Antibody mutants against Saliphagus cytidine deaminase

Target, cytidine deaminase from Saliphagus: MTDRQDLIEAAREIQTEAHVPYSEYRVGAAIETTDGEVYTGCNIENANYSNSLHAEEVAVGKAIADGNRDFSRIAVSSSRRDGVTPCGMCRQTLAEFCGEEFPVFCDADGEVEAYTLGELLPAAISEETLE

Starting Fv, with heavy (HC) and light (LC) chains each numbered sequentially: VH: QVQLQQSGAELVKPGASVKLSCKASGYTFIRAFMYWVKQRPGQGLEWIGEIEILFRATNFNEKFKSKATLTVDKSSSTAYMQLSSLTSEDSAVYYCTRGGSRGYWGQGTLVTVSA VL: DIQMTQSPASLSVSVGETVTITCRASENIKKELAWYQQKQGKSPQLLVYAASSLKDGVPSRFSGSGSGTQYSLKINSLQSEDFGSYYCQHSRSTPWTFGGGTKLEIK

Backbone model:
Amino acid sequence: MTDRQDLIEAAREIQTEAHVPYSEYRVGAAIETTDGEVYTGCNIENANYSNSLHAEEVAVGKAIADGNRDFSRIAVSSSRRDGVTPCGMCRQTLAEFCGEEFPVFCDADGEVEAYTLGELLPAAISEETLE
Amino acid sequence: QVQLQQSGAELVKPGASVKLSCKASGYTFIRAFMYWVKQRPGQGLEWIGEIEILFRATNFNEKFKSKATLTVDKSSSTAYMQLSSLTSEDSAVYYCTRGGSRGYWGQGTLVTVSA
Amino acid sequence: DIQMTQSPASLSVSVGETVTITCRASENIKKELAWYQQKQGKSPQLLVYAASSLKDGVPSRFSGSGSGTQYSLKINSLQSEDFGSYYCQHSRSTPWTFGGGTKLEIK
Repeated sequence: MTDRQDLIEAAREIQTEAHVPYSEYRVGAAIETTDGEVYTGCNIENANYSNSLHAEEVAVGKAIADGNRDFSRIAVSSSRRDGVTPCGMCRQTLAEFCGEEFPVFCDADGEVEAYTLGELLPAAISEETLE
Repeated sequence: QVQLQQSGAELVKPGASVKLSCKASGYTFIRAFMYWVKQRPGQGLEWIGEIEILFRATNFNEKFKSKATLTVDKSSSTAYMQLSSLTSEDSAVYYCTRGGSRGYWGQGTLVTVSA
Repeated sequence: DIQMTQSPASLSVSVGETVTITCRASENIKKELAWYQQKQGKSPQLLVYAASSLKDGVPSRFSGSGSGTQYSLKINSLQSEDFGSYYCQHSRSTPWTFGGGTKLEIK
């Protein structure tokens, strides 16, 4: 099992690669597979604002494209170290592969806050609610 | 306001165990980690380890891995540290702390190990 | 493990003076460093986090700076309540370690 500090550090490091000319708000994410592989992503802003890519989705996208489907946890960090959590779209994307108990670690000024995916997405659309 | 209220001083014999408590209030307990720090009289500070409360995941300074056990009771917002096989080297003040930018510390618990 | 070397170990100074306490990390800690003040018989109190961010309520005469392996805490125009012990601590990786401390005494 990877030390959770190493996962958080990966999220902190990748945010330096973020493309954020409009907000200057850098976000990094690191997702771990059940095999212990780590995939990182950072946010990418564009002039249309509504189509910016989120760090979490970049990280998941890289992992999926490399053939992974099973994940153990995710860490997220911002340049303000403000305890940022995944956005609603990112939470729903994670829910396609991860259960309600999936750990989400958020970096908050040298502390780490822990959430389950389920509590971040309490009214999520699911197969049960679609019936 | 955040408070970390630690249990009272302990006078114990070598070879015994002691369980220290740290009751948190003023914030959402399961959101945070709890850290434990040792300070021997007139000396510096040593990080013992941490517990991530929601998932009960622990991580220790290797020096303390066989000495300390960290647990929590979520319903009472209380963290615990058990110290085993006590020796005179374990006589110290022990702090619980939330750490980081929030920087809140308990008042400390003095443990005195005396034959 | 990352080692923190703190200097000086003690200082004897007068109210109104300016002091600088330094910490050197054995490897790059990327500003993941805190400064604590501890008065005798009391728990440590956070002054600075993330190398340079002042905790709410801490007087502006305190300031932190540094990057990489070199960090400093500066106290301008010392007040009588500033005497006590000071510690740096990194949070870059586990285990977290503290500097050896600096005892700031009235001259």

All structures and binding effects here are computed, and none is measured.

1. HC p.Ile30Met + p.Leu54Tyr. Ile30 grazes target Ala114, while Leu54 rests against target Ala114 and Tyr115. Is this mutant worth synthesizing for tighter binding? Prediction: No, it probably binds far worse. No reliable complex emerges, so the starting design remains the template for further mutations. Tyrosine may be too bulky against this strand.

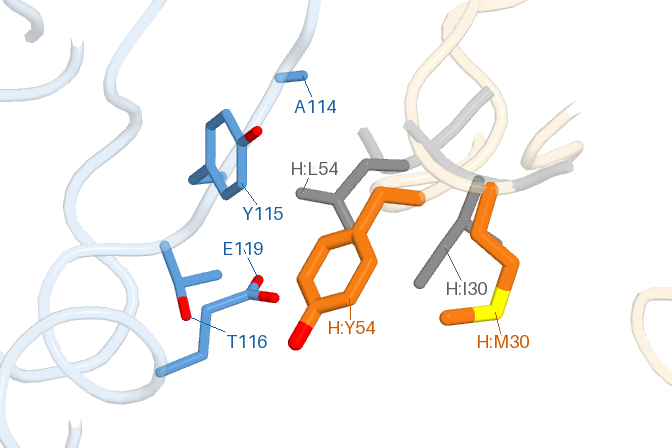
HC p.Leu54Tyr + p.Ile30Met near target Ala114 and Tyr115, with old side chains gray, new ones orange and target residues blue. These views use one predicted model apiece and draw its polar contacts as dashes; the discussion ignores those that don't recur across predictions.

2. HC p.Tyr35Phe + p.Phe55Tyr. Tyr35 brushes target Val112, and Phe55 lies against target Pro103, Phe105, Tyr115 and Thr116. Does the pair damage binding? Prediction: It does; binding suffers. The pose is uncertain and the template stays. An added hydroxyl may suit that largely nonpolar patch poorly, though the one removed from position 35 could also matter.

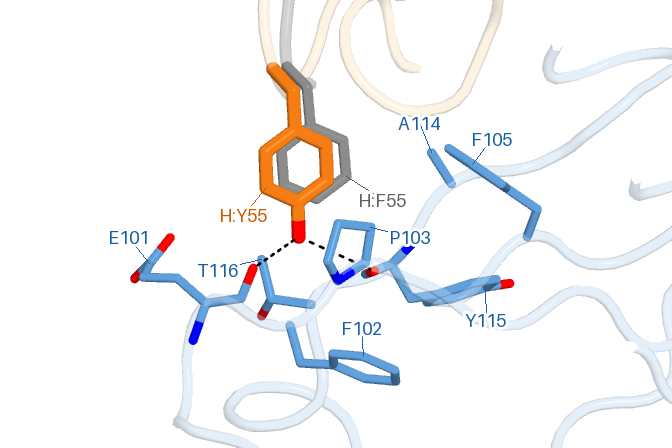
HC p.Phe55Tyr beside target Pro103, Phe105 and Tyr115.

3. HC p.Arg31Asn + p.Phe33Gln + p.Arg102Phe. Arg31 hydrogen-bonds to the target Ala114 backbone and salt-bridges target Glu119. Phe33 contacts target Arg4 and Val112, and Arg102 pairs with target Glu111. Would swapping these in be an upgrade? Prediction: No, a large downgrade. The mutant cannot be placed reliably and is dropped. Giving up two salt bridges on an acidic surface plausibly contributes.

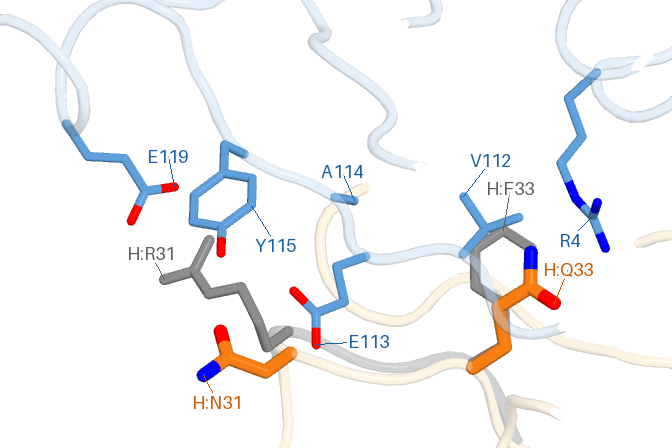
HC p.Arg31Asn + p.Phe33Gln, overlaid on the template pose, near target Arg4, Ala114 and Glu119.

4. HC p.Phe33Gly + p.Leu54Phe + p.Arg98Phe + LC p.Trp96Ile. HC Phe33 and Leu54 cover target Val112 and Ala114 respectively, HC Arg98 salt-bridges target Glu111, and LC Trp96 skims target Gln5 and Gly110. Do these mutations reduce affinity? Prediction: Yes, sharply. No dependable pose results, and the template stands. Phenylalanine cannot replace the charge of HC Arg98, one of several possible causes.

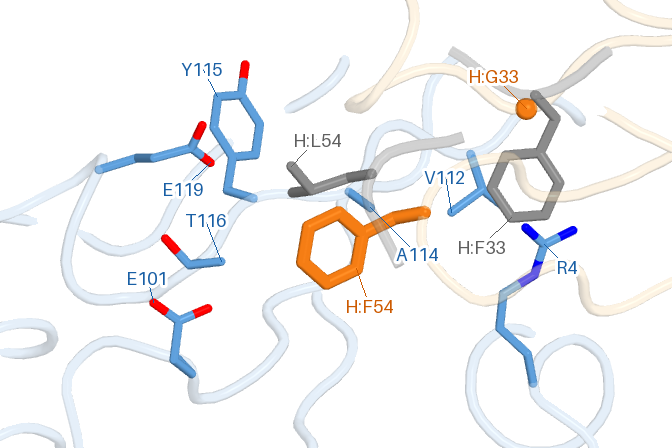
HC p.Leu54Phe + p.Phe33Gly near target Arg4, Val112 and Tyr115.

5. HC p.Ser101Arg + p.Gly103Ser. In CDR-H3, Ser101 hydrogen-bonds to target Asp109, and Gly103 grazes target Glu111. Would this mutant be preferred over the template? Prediction: Yes, it binds better and becomes the template. HC Arg101 salt-bridges target Glu111 and hydrogen-bonds to the target Ala108 backbone, while HC Ser103 makes no lasting contact. These bonds seem to outweigh the nearby positive charge of target Arg81, which loses its salt bridge to LC Glu32.

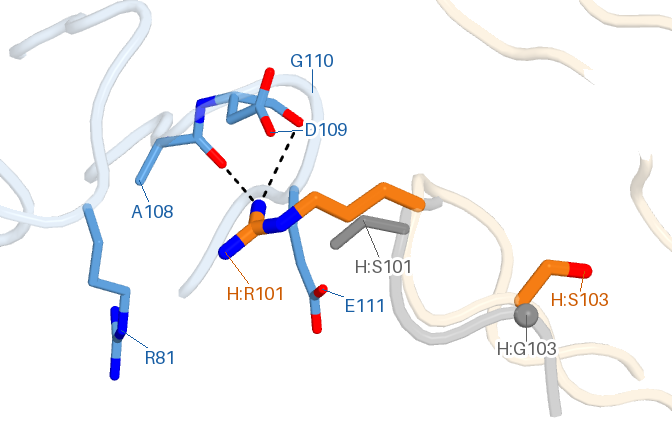
HC p.Ser101Arg + p.Gly103Ser near target Arg81, Ala108 and Glu111.

6. HC p.Phe55Leu + p.Arg101Leu. Phe55 covers the patch around target Pro103 and Phe105, and Arg101 bonds to target Ala108 and Glu111. Is this one worth making? Prediction: No, it likely binds much worse. Its placement is unresolved, and both mutations are discarded. Leucine offers neither a flat ring nor side-chain hydrogen bonds, so either site could be responsible.

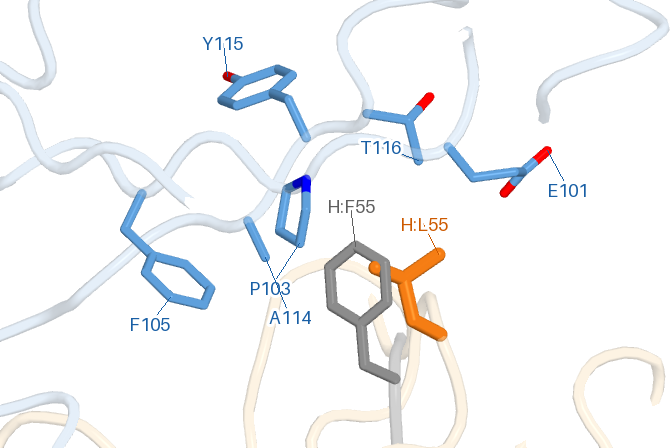
HC p.Phe55Leu beside target Pro103, Phe105 and Thr116.

7. HC p.Arg31Tyr + p.Phe33Tyr + p.Glu50Asn + p.Phe55Leu. Arg31 and Glu50 salt-bridge target Glu119 and Arg4 respectively, while Phe33 and Phe55 lie against target Val112 and Phe105. Does this set harm binding? Prediction: It does, severely. No credible complex forms, leaving the template in place. Neutralizing two charged partners while altering the packing may remove too many anchors.

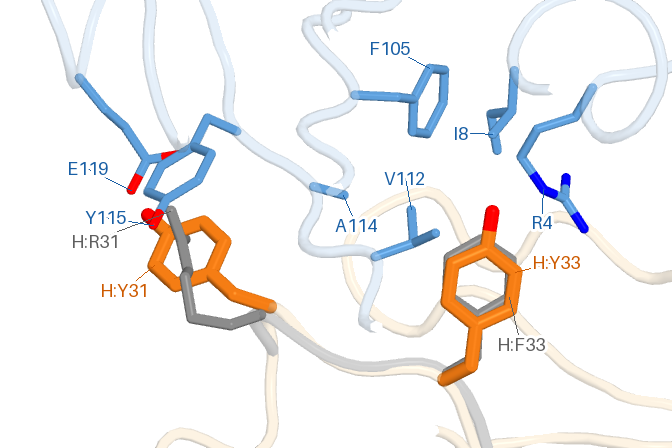
HC p.Arg31Tyr + p.Phe33Tyr, overlaid on the template pose, near target Arg4, Val112 and Glu119.

8. HC p.Arg31Met + p.Phe33Glu + p.Leu54Glu + p.Phe55Ile. Together, the old residues cover the target strand from Val112 to Thr116, with Arg31 reaching target Glu119. Would this swap improve binding? Prediction: No, it is a steep downgrade. The pose is unreliable and nothing is kept. Removing a positive charge and adding two negative ones probably works against this glutamate-rich surface.

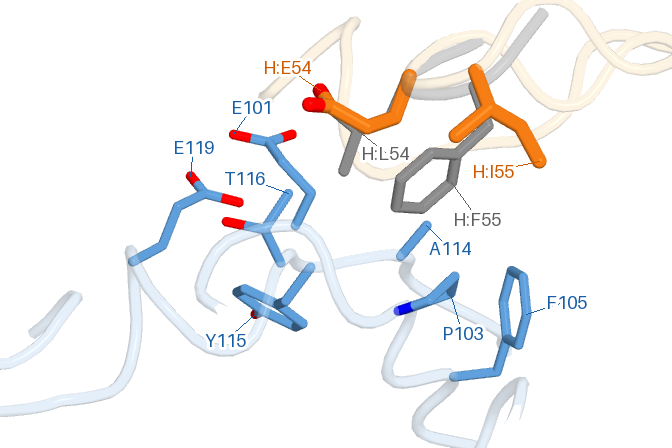
HC p.Phe55Ile + p.Leu54Glu, overlaid on the template pose, near target Phe105, Tyr115 and Glu119.

9. HC p.Asn59Tyr + p.Arg101His + LC p.Ser53Asn + p.Trp96His. HC Asn59 brushes target Asp3 and Arg4, and HC Arg101 pairs with target Glu111. LC Ser53 has no steady partner, and LC Trp96 leans on target Gln5. Does this lower affinity? Prediction: No, it raises it, giving a new template. HC His101 packs against and hydrogen-bonds to target Glu111, while the other new residues make little or no contact. HC Glu52 gains a salt bridge to target Arg4, and LC Arg92 loses one to target Glu9. Less repulsion from target Arg81 may help, but no mutation is isolated.

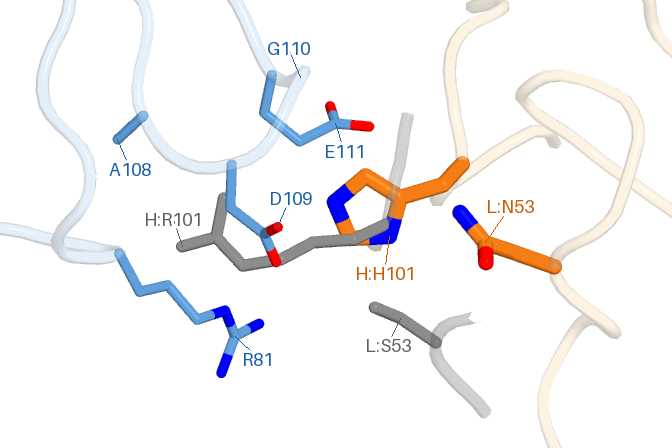
HC p.Arg101His + LC p.Ser53Asn with target Arg81, Asp109 and Glu111.

10. HC p.Tyr59Asn + p.His101Arg + p.Arg102Leu. Tyr59 skims target Arg4 and Arg73, while His101 and Arg102 both pack against and hydrogen-bond to target Glu111. Is this mutant preferable to the template? Prediction: Yes, it binds better and takes over. HC Arg101 bonds to target Asp109 and Glu111 and rests against target Arg81 despite their like charges. HC Leu102 preserves the packing and backbone bond to target Glu111, suggesting that its position needs no charge. HC Asn59 only grazes target Arg4.

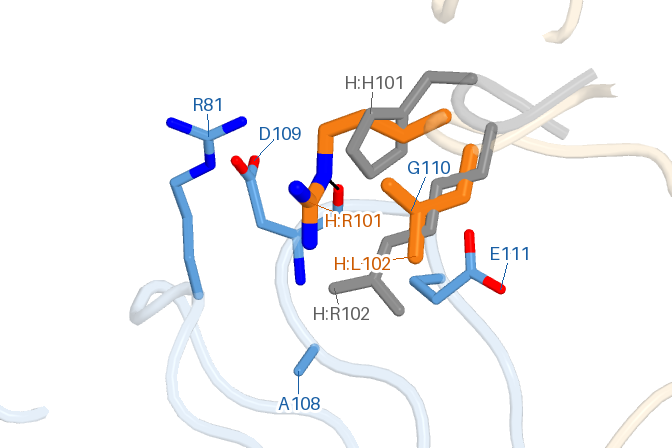
HC p.His101Arg + p.Arg102Leu near target Arg81, Asp109 and Glu111.

11. HC p.Leu54Val + p.Phe55Tyr + LC p.Ser93Leu. HC Leu54 spans target Ala114 to Thr116, HC Phe55 meets target Pro103, Phe105 and Thr116, and LC Ser93 brushes target Asp3. Does this mutant merit synthesis? Prediction: No, it probably binds far worse. With no trustworthy pose, it is set aside. The CDR-H2 tip may need a close fit that shorter valine and more polar tyrosine cannot give.

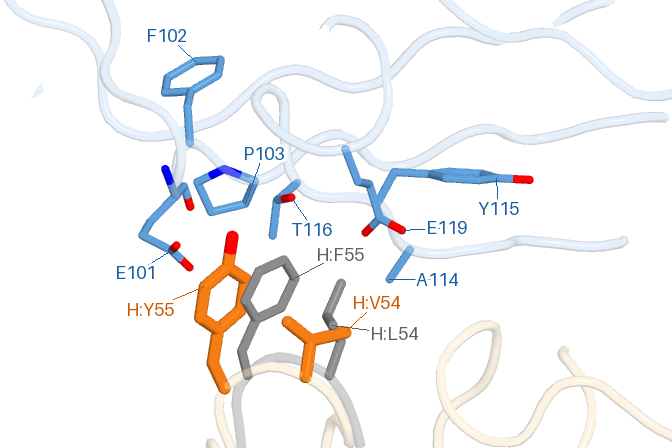
HC p.Phe55Tyr + p.Leu54Val, overlaid on the template pose, near target Pro103, Tyr115 and Thr116.

12. HC p.Arg31Asn + p.Phe33Trp. Arg31 bonds to target Ala114 and Glu119, and Phe33 sits among target Arg4, Phe105, Val112 and Ala114. Do these mutations impair binding? Prediction: They do, greatly. The complex is poorly defined and the template remains. Asparagine is too short and uncharged to replace the salt bridge, and tryptophan may crowd its neighbours.

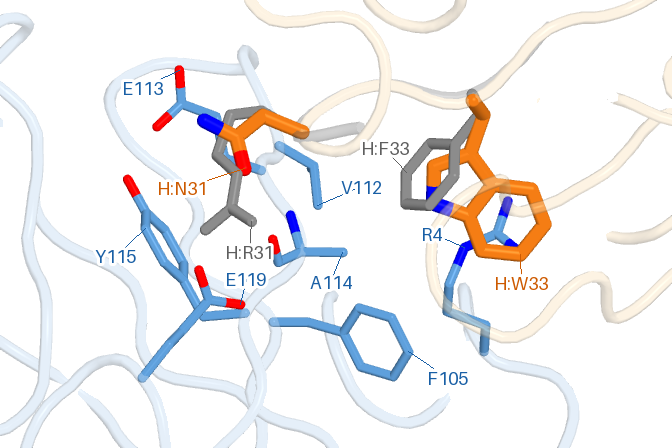
HC p.Phe33Trp + p.Arg31Asn, overlaid on the template pose, near target Phe105, Val112 and Glu119.

13. HC p.Phe55Ile + p.Gly99Ala + p.Leu102Trp. Phe55 contacts target Pro103, Phe105 and Thr116, while Gly99 grazes target Glu111 and Leu102 rests on it. Would introducing these be an upgrade? Prediction: No, a major downgrade. No convincing pose appears, so none is retained. Losing the ring at HC 55 is a recurring suspect, though extra bulk in CDR-H3 could also interfere.

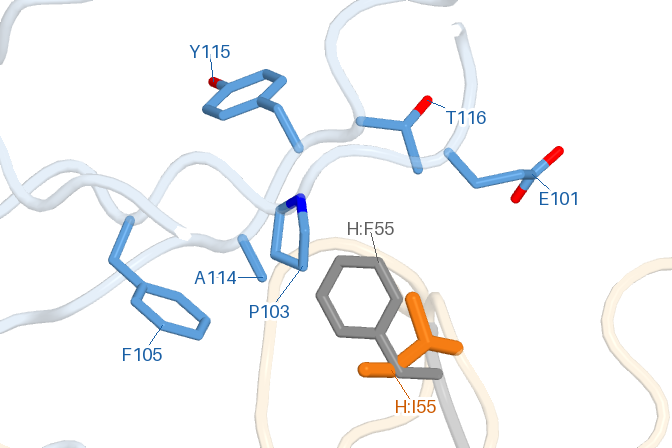
HC p.Phe55Ile beside target Pro103, Phe105 and Thr116.

14. HC p.Ala32Leu + p.Phe33Ala + LC p.His96Trp. HC Ala32 and LC His96 lack steady contacts, whereas HC Phe33 touches target Arg4, Phe105, Val112 and Ala114. Does this combination weaken binding? Prediction: No, it strengthens it and becomes the template. HC Leu32 packs against target Glu111 and Glu113, HC Ala33 just reaches target Arg4, and LC Trp96 hydrogen-bonds to target Gln5. HC Tyr35, Asn59 and Gly100 gain hydrogen bonds to target Arg4, Asp3 and Glu111 respectively, though HC Glu52 loses its salt bridge. Moving bulk from position 33 to 32 may let the loops settle better.

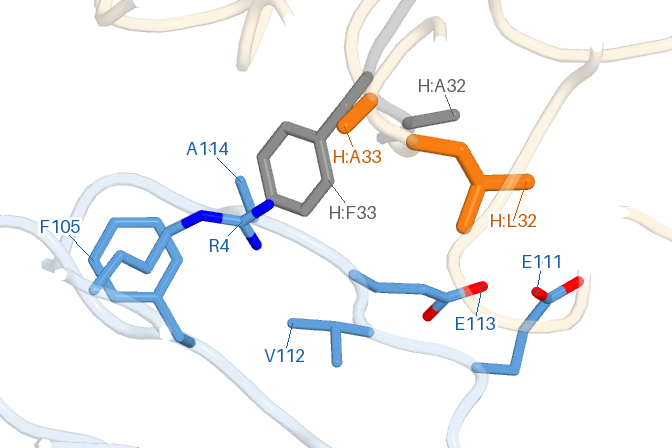
HC p.Phe33Ala + p.Ala32Leu near target Arg4, Glu111 and Glu113.

15. HC p.Arg31Ile + LC p.Ala50Asp + p.Arg92Leu. HC Arg31 salt-bridges target Glu119, LC Ala50 skims target Asp109, and LC Arg92 pairs with target Glu9 and Glu13. Would this mutant be preferred? Prediction: No, the template binds better and stays. HC Ile31 keeps a backbone bond to target Ala114 and LC Leu92 rests on target Glu9, but the salt bridges vanish. LC Asp50 sits near the like-charged target Asp109, and HC Arg101 loses its hydrogen bonds. Poorer charge matching is the likely cause.

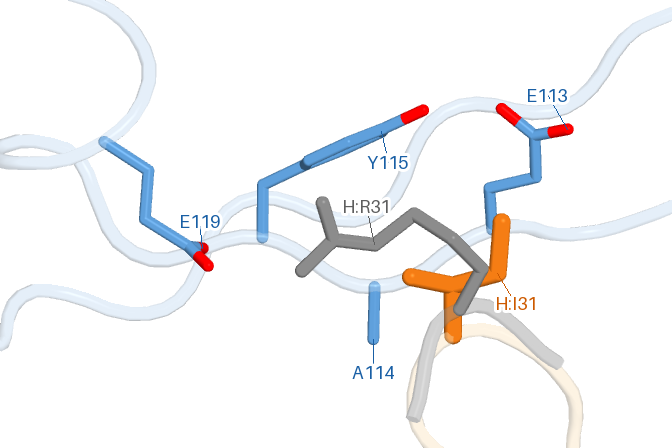
HC p.Arg31Ile near target Glu113, Ala114 and Glu119.

16. HC p.Arg101Tyr + p.Ser103Asp + LC p.Lys30Tyr + p.Glu32Tyr. HC Arg101 bonds to the backbone of target Ala108 and Asp109, and HC Ser103 grazes target Glu111. LC Lys30 and Glu32 salt-bridge target Glu13 and Arg12 respectively. Is this mutant worth making? Prediction: No, it probably binds worse, so the template holds. HC Tyr101 keeps the bond to target Asp109 and LC Tyr32 hydrogen-bonds to target Arg12, but LC Tyr30 finds no partner. HC Asp103 approaches target Glu111, which loses its salt bridge to HC Arg98. The new contacts apparently cannot repay the lost charge pairs.

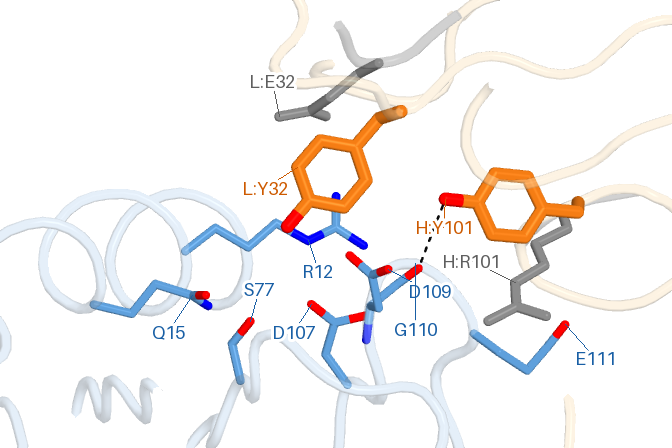
HC p.Arg101Tyr + LC p.Glu32Tyr near target Arg12, Asp109 and Gly110.

17. HC p.Leu32Ala + p.Arg101Ser + p.Leu102Asp + p.Ser103Asp. Leu32 lies against target Glu111 and Glu113, and Arg101 engages target Ala108 to Glu111. Leu102 has no stable contact, and Ser103 brushes target Glu111. Does this set damage binding? Prediction: It does, heavily, and is rejected. HC Ala32 and Ser101 barely reach the target, HC Asp103 has no partner, and HC Asp102 lies near target Glu111, which loses its bond to HC Gly100. Lost packing and charge repulsion probably compound each other.

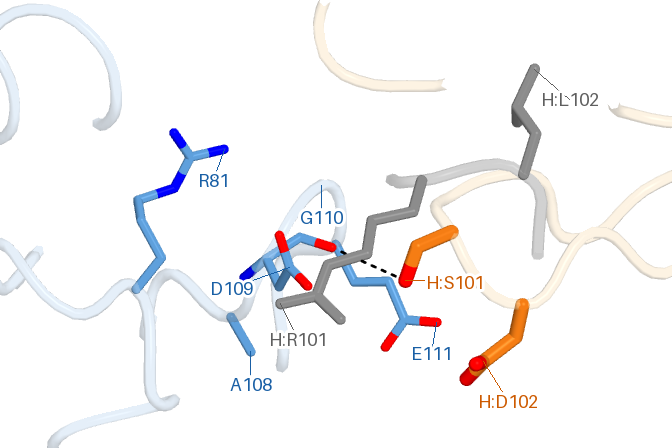
HC p.Arg101Ser + p.Leu102Asp near target Asp109 and Glu111.

The best design is mutant 14, predicted to bind far better than the start through a confidently modelled interface. It carries HC p.Ala32Leu + p.Phe33Ala + p.Ser101Arg + p.Arg102Leu + p.Gly103Ser + LC p.Ser53Asn.

Final sequence: VH: QVQLQQSGAELVKPGASVKLSCKASGYTFIRLAMYWVKQRPGQGLEWIGEIEILFRATNFNEKFKSKATLTVDKSSSTAYMQLSSLTSEDSAVYYCTRGGRLSYWGQGTLVTVSA VL: DIQMTQSPASLSVSVGETVTITCRASENIKKELAWYQQKQGKSPQLLVYAASNLKDGVPSRFSGSGSGTQYSLKINSLQSEDFGSYYCQHSRSTPWTFGGGTKLEIK

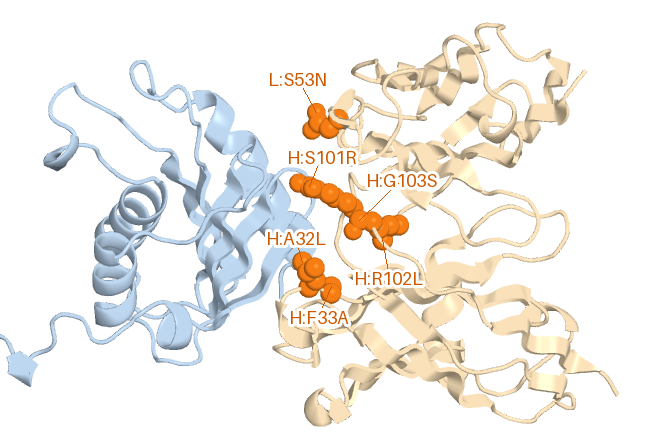
The final complex, with the target pale blue, the binder pale orange and side chains that differ from the start as orange spheres.

For this target, the predictions favor matched charges around a nonpolar patch. HC Arg31, HC Arg98, LC Lys30 and LC Arg92 meet target Glu119, Glu111, Glu13 and Glu9, while HC Glu50 and LC Glu32 meet target Arg4 and Arg12. HC Leu54 and Phe55 cover the patch around target Pro103, Phe105 and Tyr115. HC 101 suits a hydrogen-bonding arginine or histidine beside target Asp109 and Glu111. Leucine at HC 32 works with alanine at HC 33, and LC Trp96 bonds to target Gln5.

The predictions argue against replacing HC Arg31, Leu54 or Phe55, giving up the light-chain salt bridges, or placing acidic side chains near target Asp109 and Glu111. Every mutant combines several mutations, so these preferences for single positions remain inferences.